# Side-chain edits in a nanobody designed against an XRE family regulator

A binder at this site must cover small hydrophobic patches set among long, charged side chains, while supplying hydrogen-bond partners for exposed backbone. The target is an XRE family transcriptional regulator from Gammaproteobacteria, and the binder is a 121-residue nanobody, numbered sequentially rather than by an antibody scheme. All structures and binding effects are model predictions, which experiments might not reproduce.

Target sequence: MHPADIKAALEKANSNQLEIARLCKVSDSCVNHIIYGRSTSRRIADVIAAKTGLPLSQLWPGRYEKTPRQAA

Starting nanobody: QVQLQESGGGLVQAGGSLRLSCTYSGQTSSILTMGWFRQAPGKERETVATIILDNDYAQYADAVKGRFTISRDNAKDTVYLEMNSLKPEDTAVYYCASYSINPDGDLYSNWGQGTQVTVSS

Predicted starting complex, target first:
Amino acid sequence: MHPADIKAALEKANSNQLEIARLCKVSDSCVNHIIYGRSTSRRIADVIAAKTGLPLSQLWPGRYEKTPRQAA
Amino acid sequence: QVQLQESGGGLVQAGGSLRLSCTYSGQTSSILTMGWFRQAPGKERETVATIILDNDYAQYADAVKGRFTISRDNAKDTVYLEMNSLKPEDTAVYYCASYSINPDGDLYSNWGQGTQVTVSS
Repeated sequence: MHPADIKAALEKANSNQLEIARLCKVSDSCVNHIIYGRSTSRRIADVIAAKTGLPLSQLWPGRYEKTPRQAA
Repeated sequence: QVQLQESGGGLVQAGGSLRLSCTYSGQTSSILTMGWFRQAPGKERETVATIILDNDYAQYADAVKGRFTISRDNAKDTVYLEMNSLKPEDTAVYYCASYSINPDGDLYSNWGQGTQVTVSS
């Protein structure tokens, strides 16, 4: 998905980057980098997937596929 | 810790309807999302429907859109999957799952044991 569409999915789930940062106990810029694909974190990506109800393969195609841990 | 119990599976004719229930208990205030998932023999487990507990926003797999409805009864700590216009292709073990975040900021999933849904033609 485009980063703008990921942010929109968070908005539809009544959430945002700042809430993801608080839930994961990381900085807002760290979450921004994950959304934009500038860095990777399975831990943060899993929280975004859970919060949006979308699978990782839809949010970031091809990025987290080697070891799927969550159905969402 | 979240505990999940599915019920409502069974045998139904094609075109029929069925409602699955999933009761959740334990540390339920930490739950972000719940969903229904299914696995047919020889296939990978797939997402069927998800619901965001904060605002009851629901999402569906394309194969079930317009036929299935996920809903929540907050007073009963129960999530439902209403399945209408059932097809033989819907035959699978259906699992309820929850996704929670703990105080350390780590995501955890919890899974029910599954309930069989069989759709005969």

Each mutant is compared with the parent, the best design at that point. Edited residues always belong to the nanobody.

## 1. Asn55 to Gln

Changing Asn55 to Gln in CDR2 lowers predicted affinity. The parent's Asn hydrogen-bonds to the backbone of target Lys12. Gln carries the same amide one methylene farther out, possibly overshooting that partner, but the mutant cannot be placed reliably.

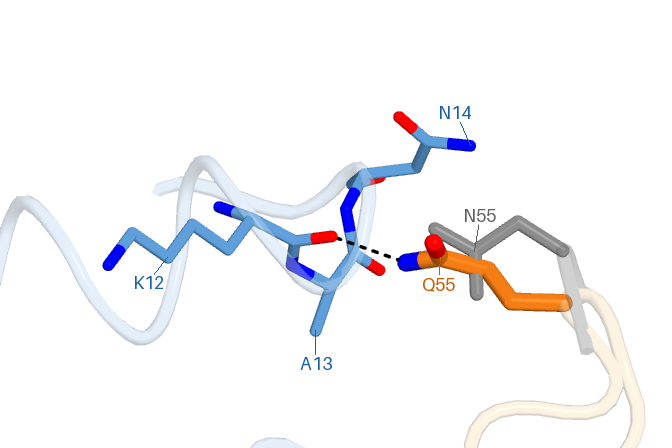
Asn55 to Gln near target Lys12, Ala13 and Asn14, with the old side chain gray, the new one orange and target residues blue. Here and below, any dashes link polar atoms that lie close in one sampled model; the text goes by what most predictions agree on, which may be fewer bonds.

## 2. Ile52 to Thr

Ile52 to Thr, in CDR2, is predicted to be neutral. Ile packs against target Ala13 and Thr52, whereas the smaller, polar replacement only grazes target Lys51. Nanobody Asp54 also trades its hydrogen bond to target Asn14 for a salt bridge to Lys51, which may offset the lost packing. The parent is retained.

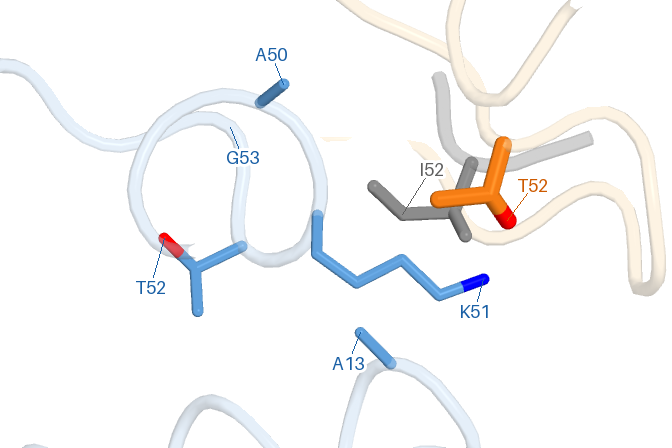
Ile52 to Thr beside target Ala13, Lys51 and Thr52.

## 3. Thr33 to Ala

With Thr33 to Ala in CDR1, the modelled interface deteriorates sharply. Thr hydrogen-bonds to the backbone of target Ala50, and Ala has no hydroxyl to do so. That loss is a plausible cause, although the mutant's binding mode is uncertain.

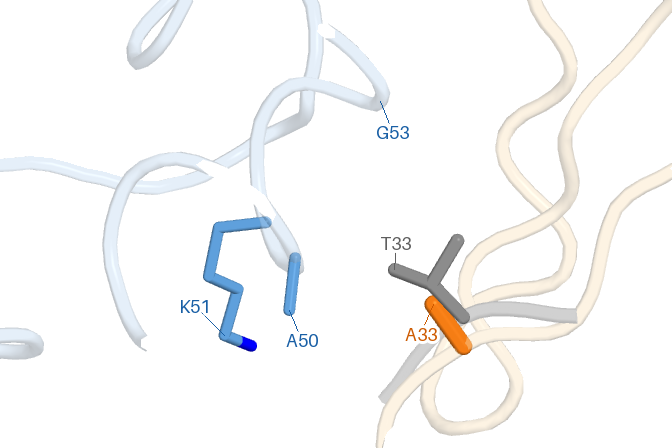
Thr33 to Ala beside target Ala50, Lys51 and Gly53.

## 4. Asp104 to Trp and Gly105 to Trp

Together, Asp104 to Trp and Gly105 to Trp in CDR3 are computed to be unfavorable. In the parent, Asp104 brushes target Lys25, and the Gly105 backbone hydrogen-bonds to target Arg43. Adjacent indoles may crowd or reshape the loop, but no dependable structure emerges and their effects cannot be separated.

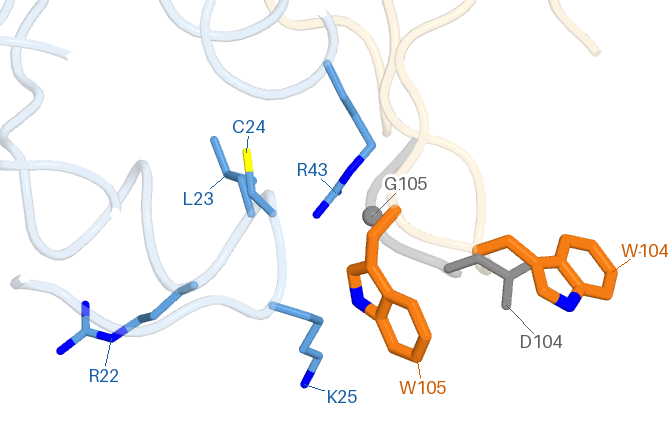
Asp104 to Trp and Gly105 to Trp near target Leu23, Lys25 and Arg43.

## 5. Ile52 to Arg and Ile101 to Thr

Combining Ile52 to Arg with Ile101 to Thr is predicted to be strongly deleterious. Ile52 lies against target Ala13 and Thr52, and Ile101, in CDR3, against target Leu23 and Val47. The mutant's placement is unresolved; adding charge at one packing site or polarity at the other could be responsible.

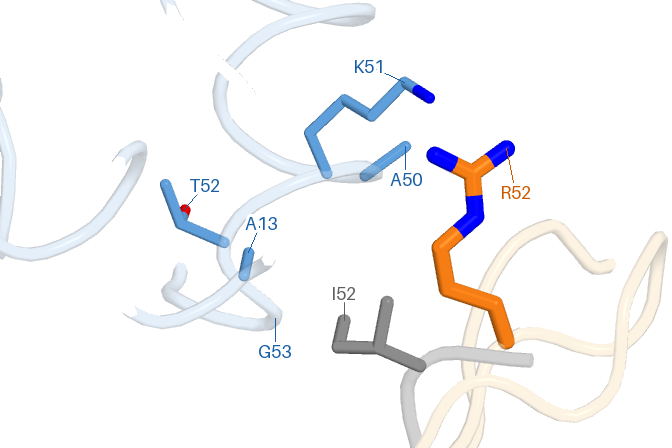
Ile52 to Arg near target Ala13, Lys51 and Thr52.

## 6. Asn55 to Arg

Asn55 to Arg is predicted to impair binding. The short amide that meets the backbone of target Lys12 becomes a long cation near target lysines. Excess length would explain both this result and that for Gln, though neither has a trustworthy geometry.

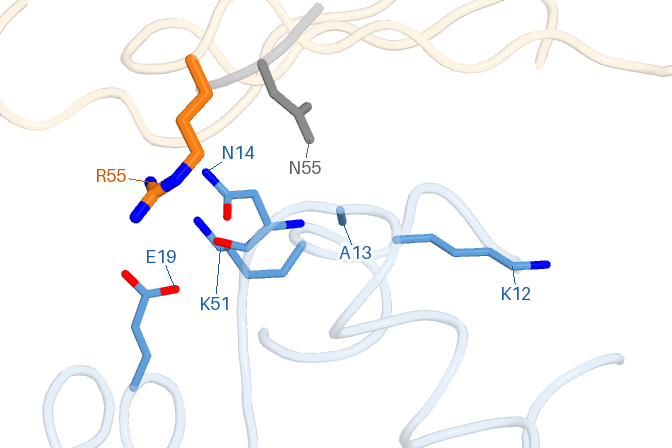
Asn55 to Arg near target Lys12, Asn14, Glu19 and Lys51.

## 7. Leu32 to Ala and Ile52 to Pro

Predicted affinity is much lower when Leu32 to Ala accompanies Ile52 to Pro. Leu32, in CDR1, makes only glancing contact with target Lys51, while Ile52 packs on target Ala13 and Thr52. Both edits remove hydrophobic surface, and Pro may distort CDR2. The uncertain structure implicates neither in particular.

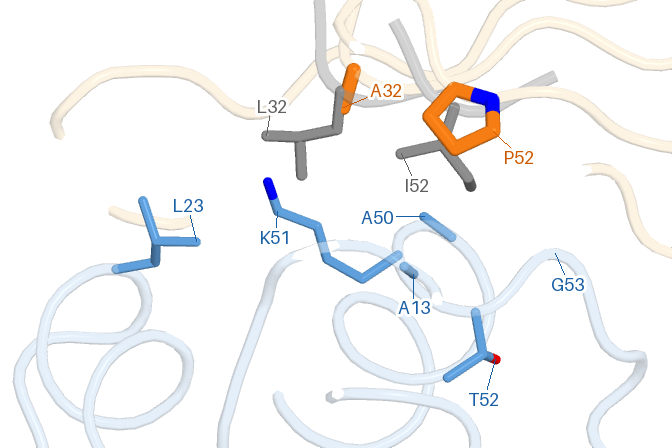
Leu32 to Ala and Ile52 to Pro near target Ala13, Lys51 and Thr52.

## 8. Leu32 to Pro and Ser109 to Gly

Leu32 to Pro, paired with Ser109 to Gly in CDR3, is computed to be highly unfavorable. The original residues only skim target Lys51 and Gln70, respectively, so their contacts explain little. Pro restricts the backbone and Gly loosens it, suggesting altered loop shapes, but the complex is not modelled with confidence.

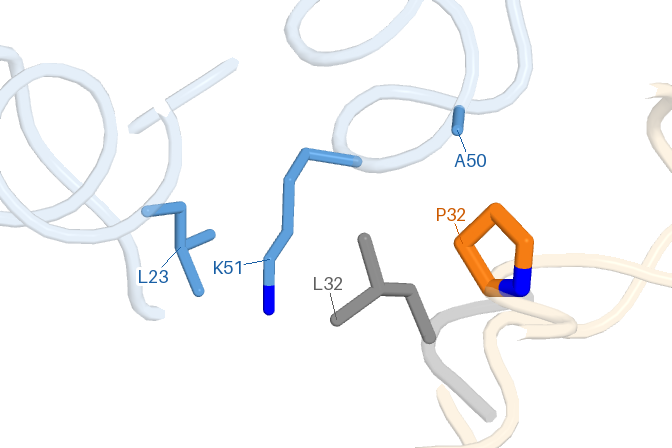
Leu32 to Pro near target Leu23, Ala50 and Lys51.

## 9. Asn55 to Gln and Tyr99 to Ile

The modelled interface deteriorates severely under Asn55 to Gln plus Tyr99 to Ile. Tyr99, in CDR3, packs against target Ala50, Gln70 and Ala72 and hydrogen-bonds to the Ala71 backbone. Ile lacks both ring and hydroxyl. No reliable arrangement is found, but since Gln55 alone costs less, Ile99 probably adds to the penalty.

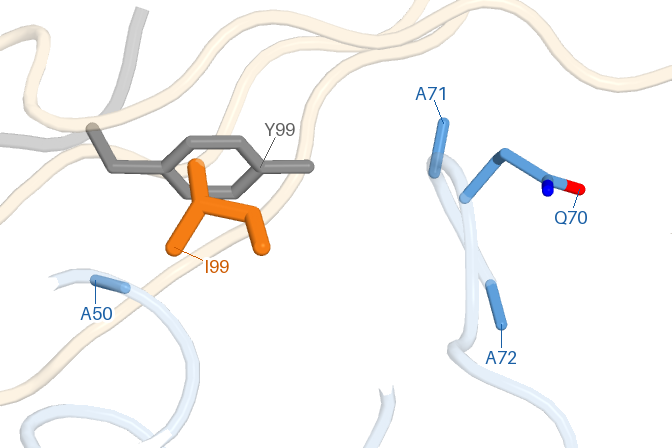
Tyr99 to Ile beside target Ala50, Gln70, Ala71 and Ala72.

## 10. Thr33 to Leu

Thr33 to Leu is predicted to impair binding greatly. Like Ala, Leu cannot offer a side-chain hydrogen bond to the backbone of target Ala50, and the mutant's orientation is again unclear. Hydrophobic bulk apparently does not substitute for the small, polar Thr.

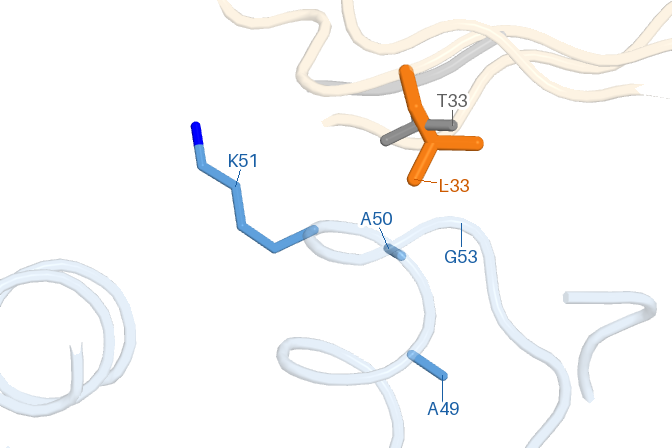
Thr33 to Leu, laid onto the earlier design's pose, near target Ala49, Ala50 and Lys51.

## 11. Tyr99 to Gly

Tyr99 to Gly gives far lower predicted affinity. It removes the whole side chain that spans target Ala50 and the C-terminal tail, and leaves the binding mode undetermined. Together with the Ile mutant, this suggests that the broad ring matters.

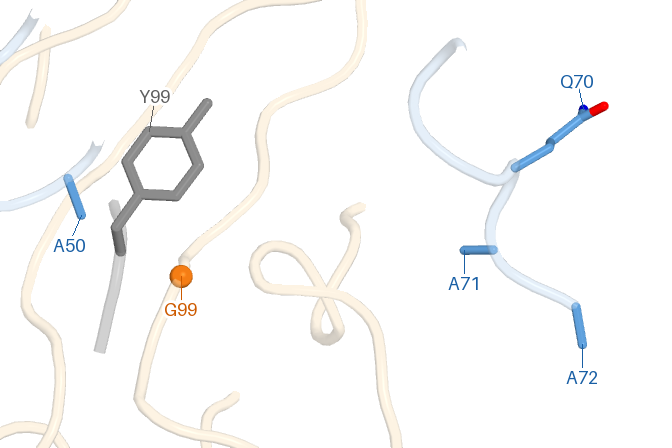
Tyr99 to Gly beside target Ala50, Gln70 and Ala72.

## 12. Ile101 to Val and Asp106 to Thr

The modelled interface improves with Ile101 to Val and Asp106 to Thr, both in CDR3. Val is shorter but still packs against target Leu23 and Val47. Thr replaces the salt bridge to target Arg43 with packing on the same residue. Exposed salt bridges often yield little because their charges must shed water, which may make this exchange affordable. Neither edit can be credited alone, and both enter the new parent.

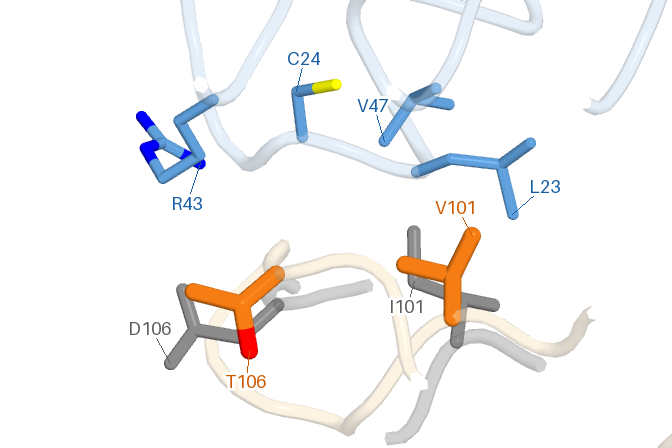
Ile101 to Val and Asp106 to Thr beside target Leu23, Arg43 and Val47.

## 13. Leu32 to Ile and Tyr108 to Trp

Leu32 to Ile with Tyr108 to Trp leaves predicted affinity essentially unchanged. Ile packs on target Ala50 and Lys51, where Leu only grazes Lys51. Position 108, in CDR3, makes no persistent target contact with either ring. The added packing brings no net gain, and neither edit is kept.

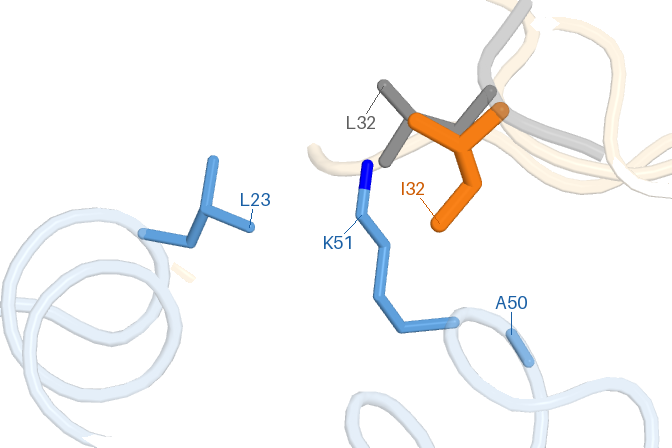
Leu32 to Ile near target Leu23, Ala50 and Lys51.

## 14. Gln59 to Met

Gln59 to Met, in CDR2, is predicted to be strongly deleterious. Gln hydrogen-bonds to the backbone of target Thr52 and packs on target Leu54. Met has similar reach but no amide, pointing to the hydrogen bond as important, although the mutant's own contacts cannot be established.

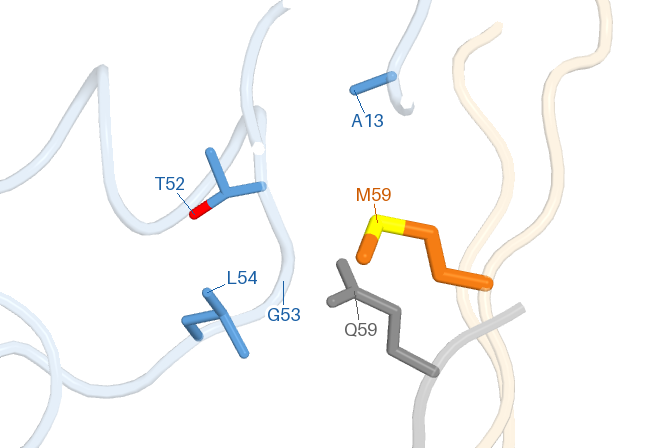
Gln59 to Met beside target Thr52, Gly53 and Leu54.

## 15. Asn55 to Tyr

Asn55 to Tyr is computed to be very unfavorable. A rigid ring replaces the amide bonded to the backbone of target Lys12, and no convincing complex results. Gln, Arg and Tyr are all larger than Asn, consistent with a need for a short polar group.

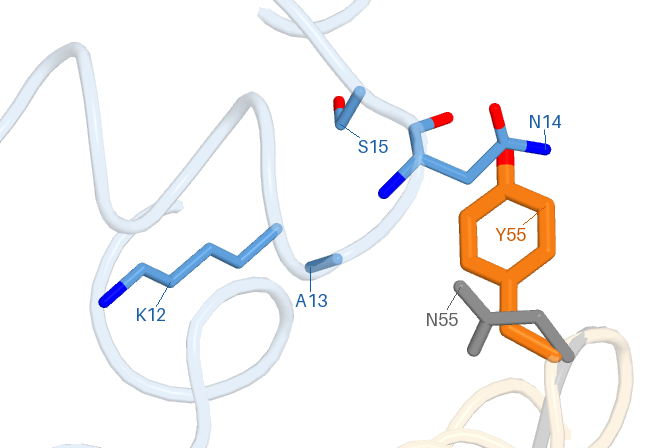
Asn55 to Tyr, laid onto the earlier design's pose, near target Lys12, Ala13 and Asn14.

## 16. Asp104 to Gly

Asp104 to Gly is predicted to be beneficial. Either residue makes only marginal contact with target Lys25 and Arg43, so local contacts do not explain the gain. Gly may let CDR3 turn more easily, and elsewhere nanobody Ile52 picks up packing on target Thr52. The edit is carried forward.

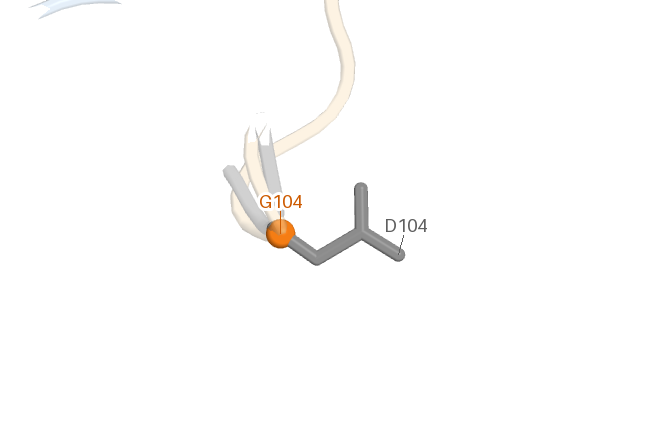
Close-up of Asp104 to Gly, with no target residue near enough to be drawn.

## 17. Leu32 to Phe

Predicted affinity is much higher with Leu32 to Phe. In the current parent Leu packs on target Lys51; Phe covers target Ala50 as well, while nanobody Ile52 loses its packing on target Thr52. Ile32 reaches the same pair without a net gain in mutant 13, so the advantage may lie in a flat ring fitting the Ala methyl and the Lys hydrocarbon chain. This mutant becomes the parent.

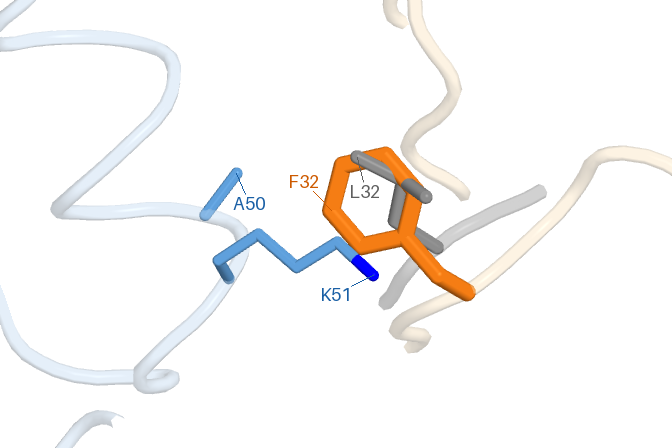
Leu32 to Phe beside target Ala50 and Lys51.

## 18. Thr33 to Asn

Thr33 to Asn makes the modelled interface deteriorate sharply. Asn keeps the hydrogen bond to the backbone of target Ala50 and adds packing there, but nanobody Asp54 loses its hydrogen bond and packing with target Asn14. Alongside the Ala and Leu results, this implies that both the polarity and the compact shape of Thr matter. The edit is discarded.

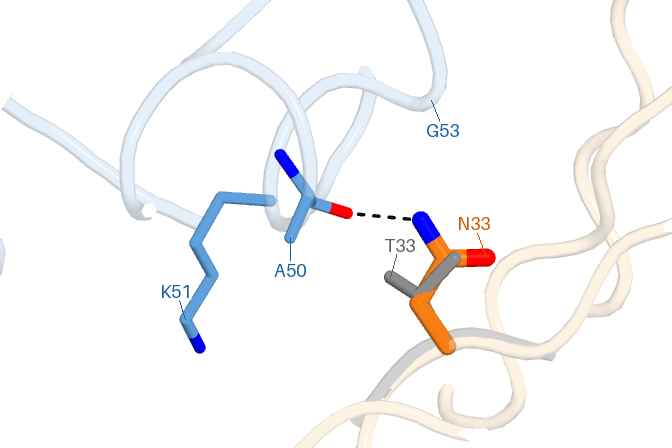
Thr33 to Asn beside target Ala50, Lys51 and Gly53.

## The resulting design

The best design is mutant 17, which combines Leu32 to Phe, Ile101 to Val, Asp104 to Gly and Asp106 to Thr. Its interface is modelled with confidence, and its predicted affinity is much higher than that of the starting nanobody.

Final nanobody: QVQLQESGGGLVQAGGSLRLSCTYSGQTSSIFTMGWFRQAPGKERETVATIILDNDYAQYADAVKGRFTISRDNAKDTVYLEMNSLKPEDTAVYYCASYSVNPGGTLYSNWGQGTQVTVSS

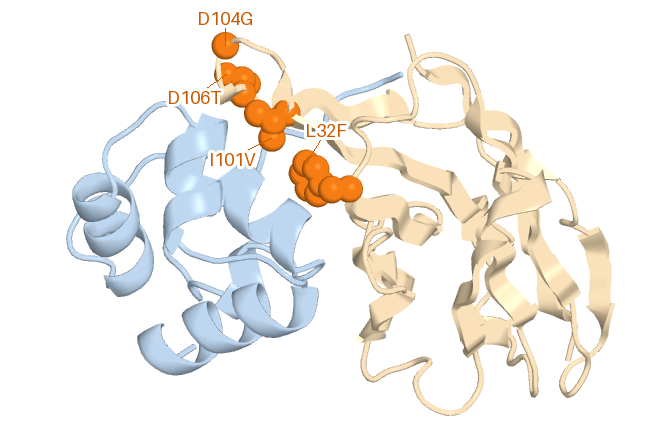
The final complex, with the target pale blue, the nanobody pale orange and side chains that differ from the start as orange spheres.

## What the target wants from a binder

The predictions favor nonpolar cover around target Ala50 and Val47. Nanobody Phe32 lies over target Ala50 and Lys51, Tyr99 also meets Ala50, and Val101 packs on target Leu23 and Val47. Leu107, which is never varied, covers target Asp46, Val47 and Ala50. Aromatic rings are preferred at nanobody positions 32 and 99, and a compact hydrophobe suits 101.

They also favor precisely sized polar side chains facing the target's backbone: Thr33 to Ala50, Asn55 to Lys12 and Gln59 to Thr52. In CDR3, Gly is preferred at 104, and a neutral Thr106 can face target Arg43 without a salt bridge.

The changes to avoid, according to the predictions, are replacing Thr33, enlarging Asn55, and removing the Gln59 amide or the Tyr99 ring. Trp at 104 and 105, Pro at 32 or 52, Arg at 52 and Thr at 101 are also suspect, although they appear only in combined edits.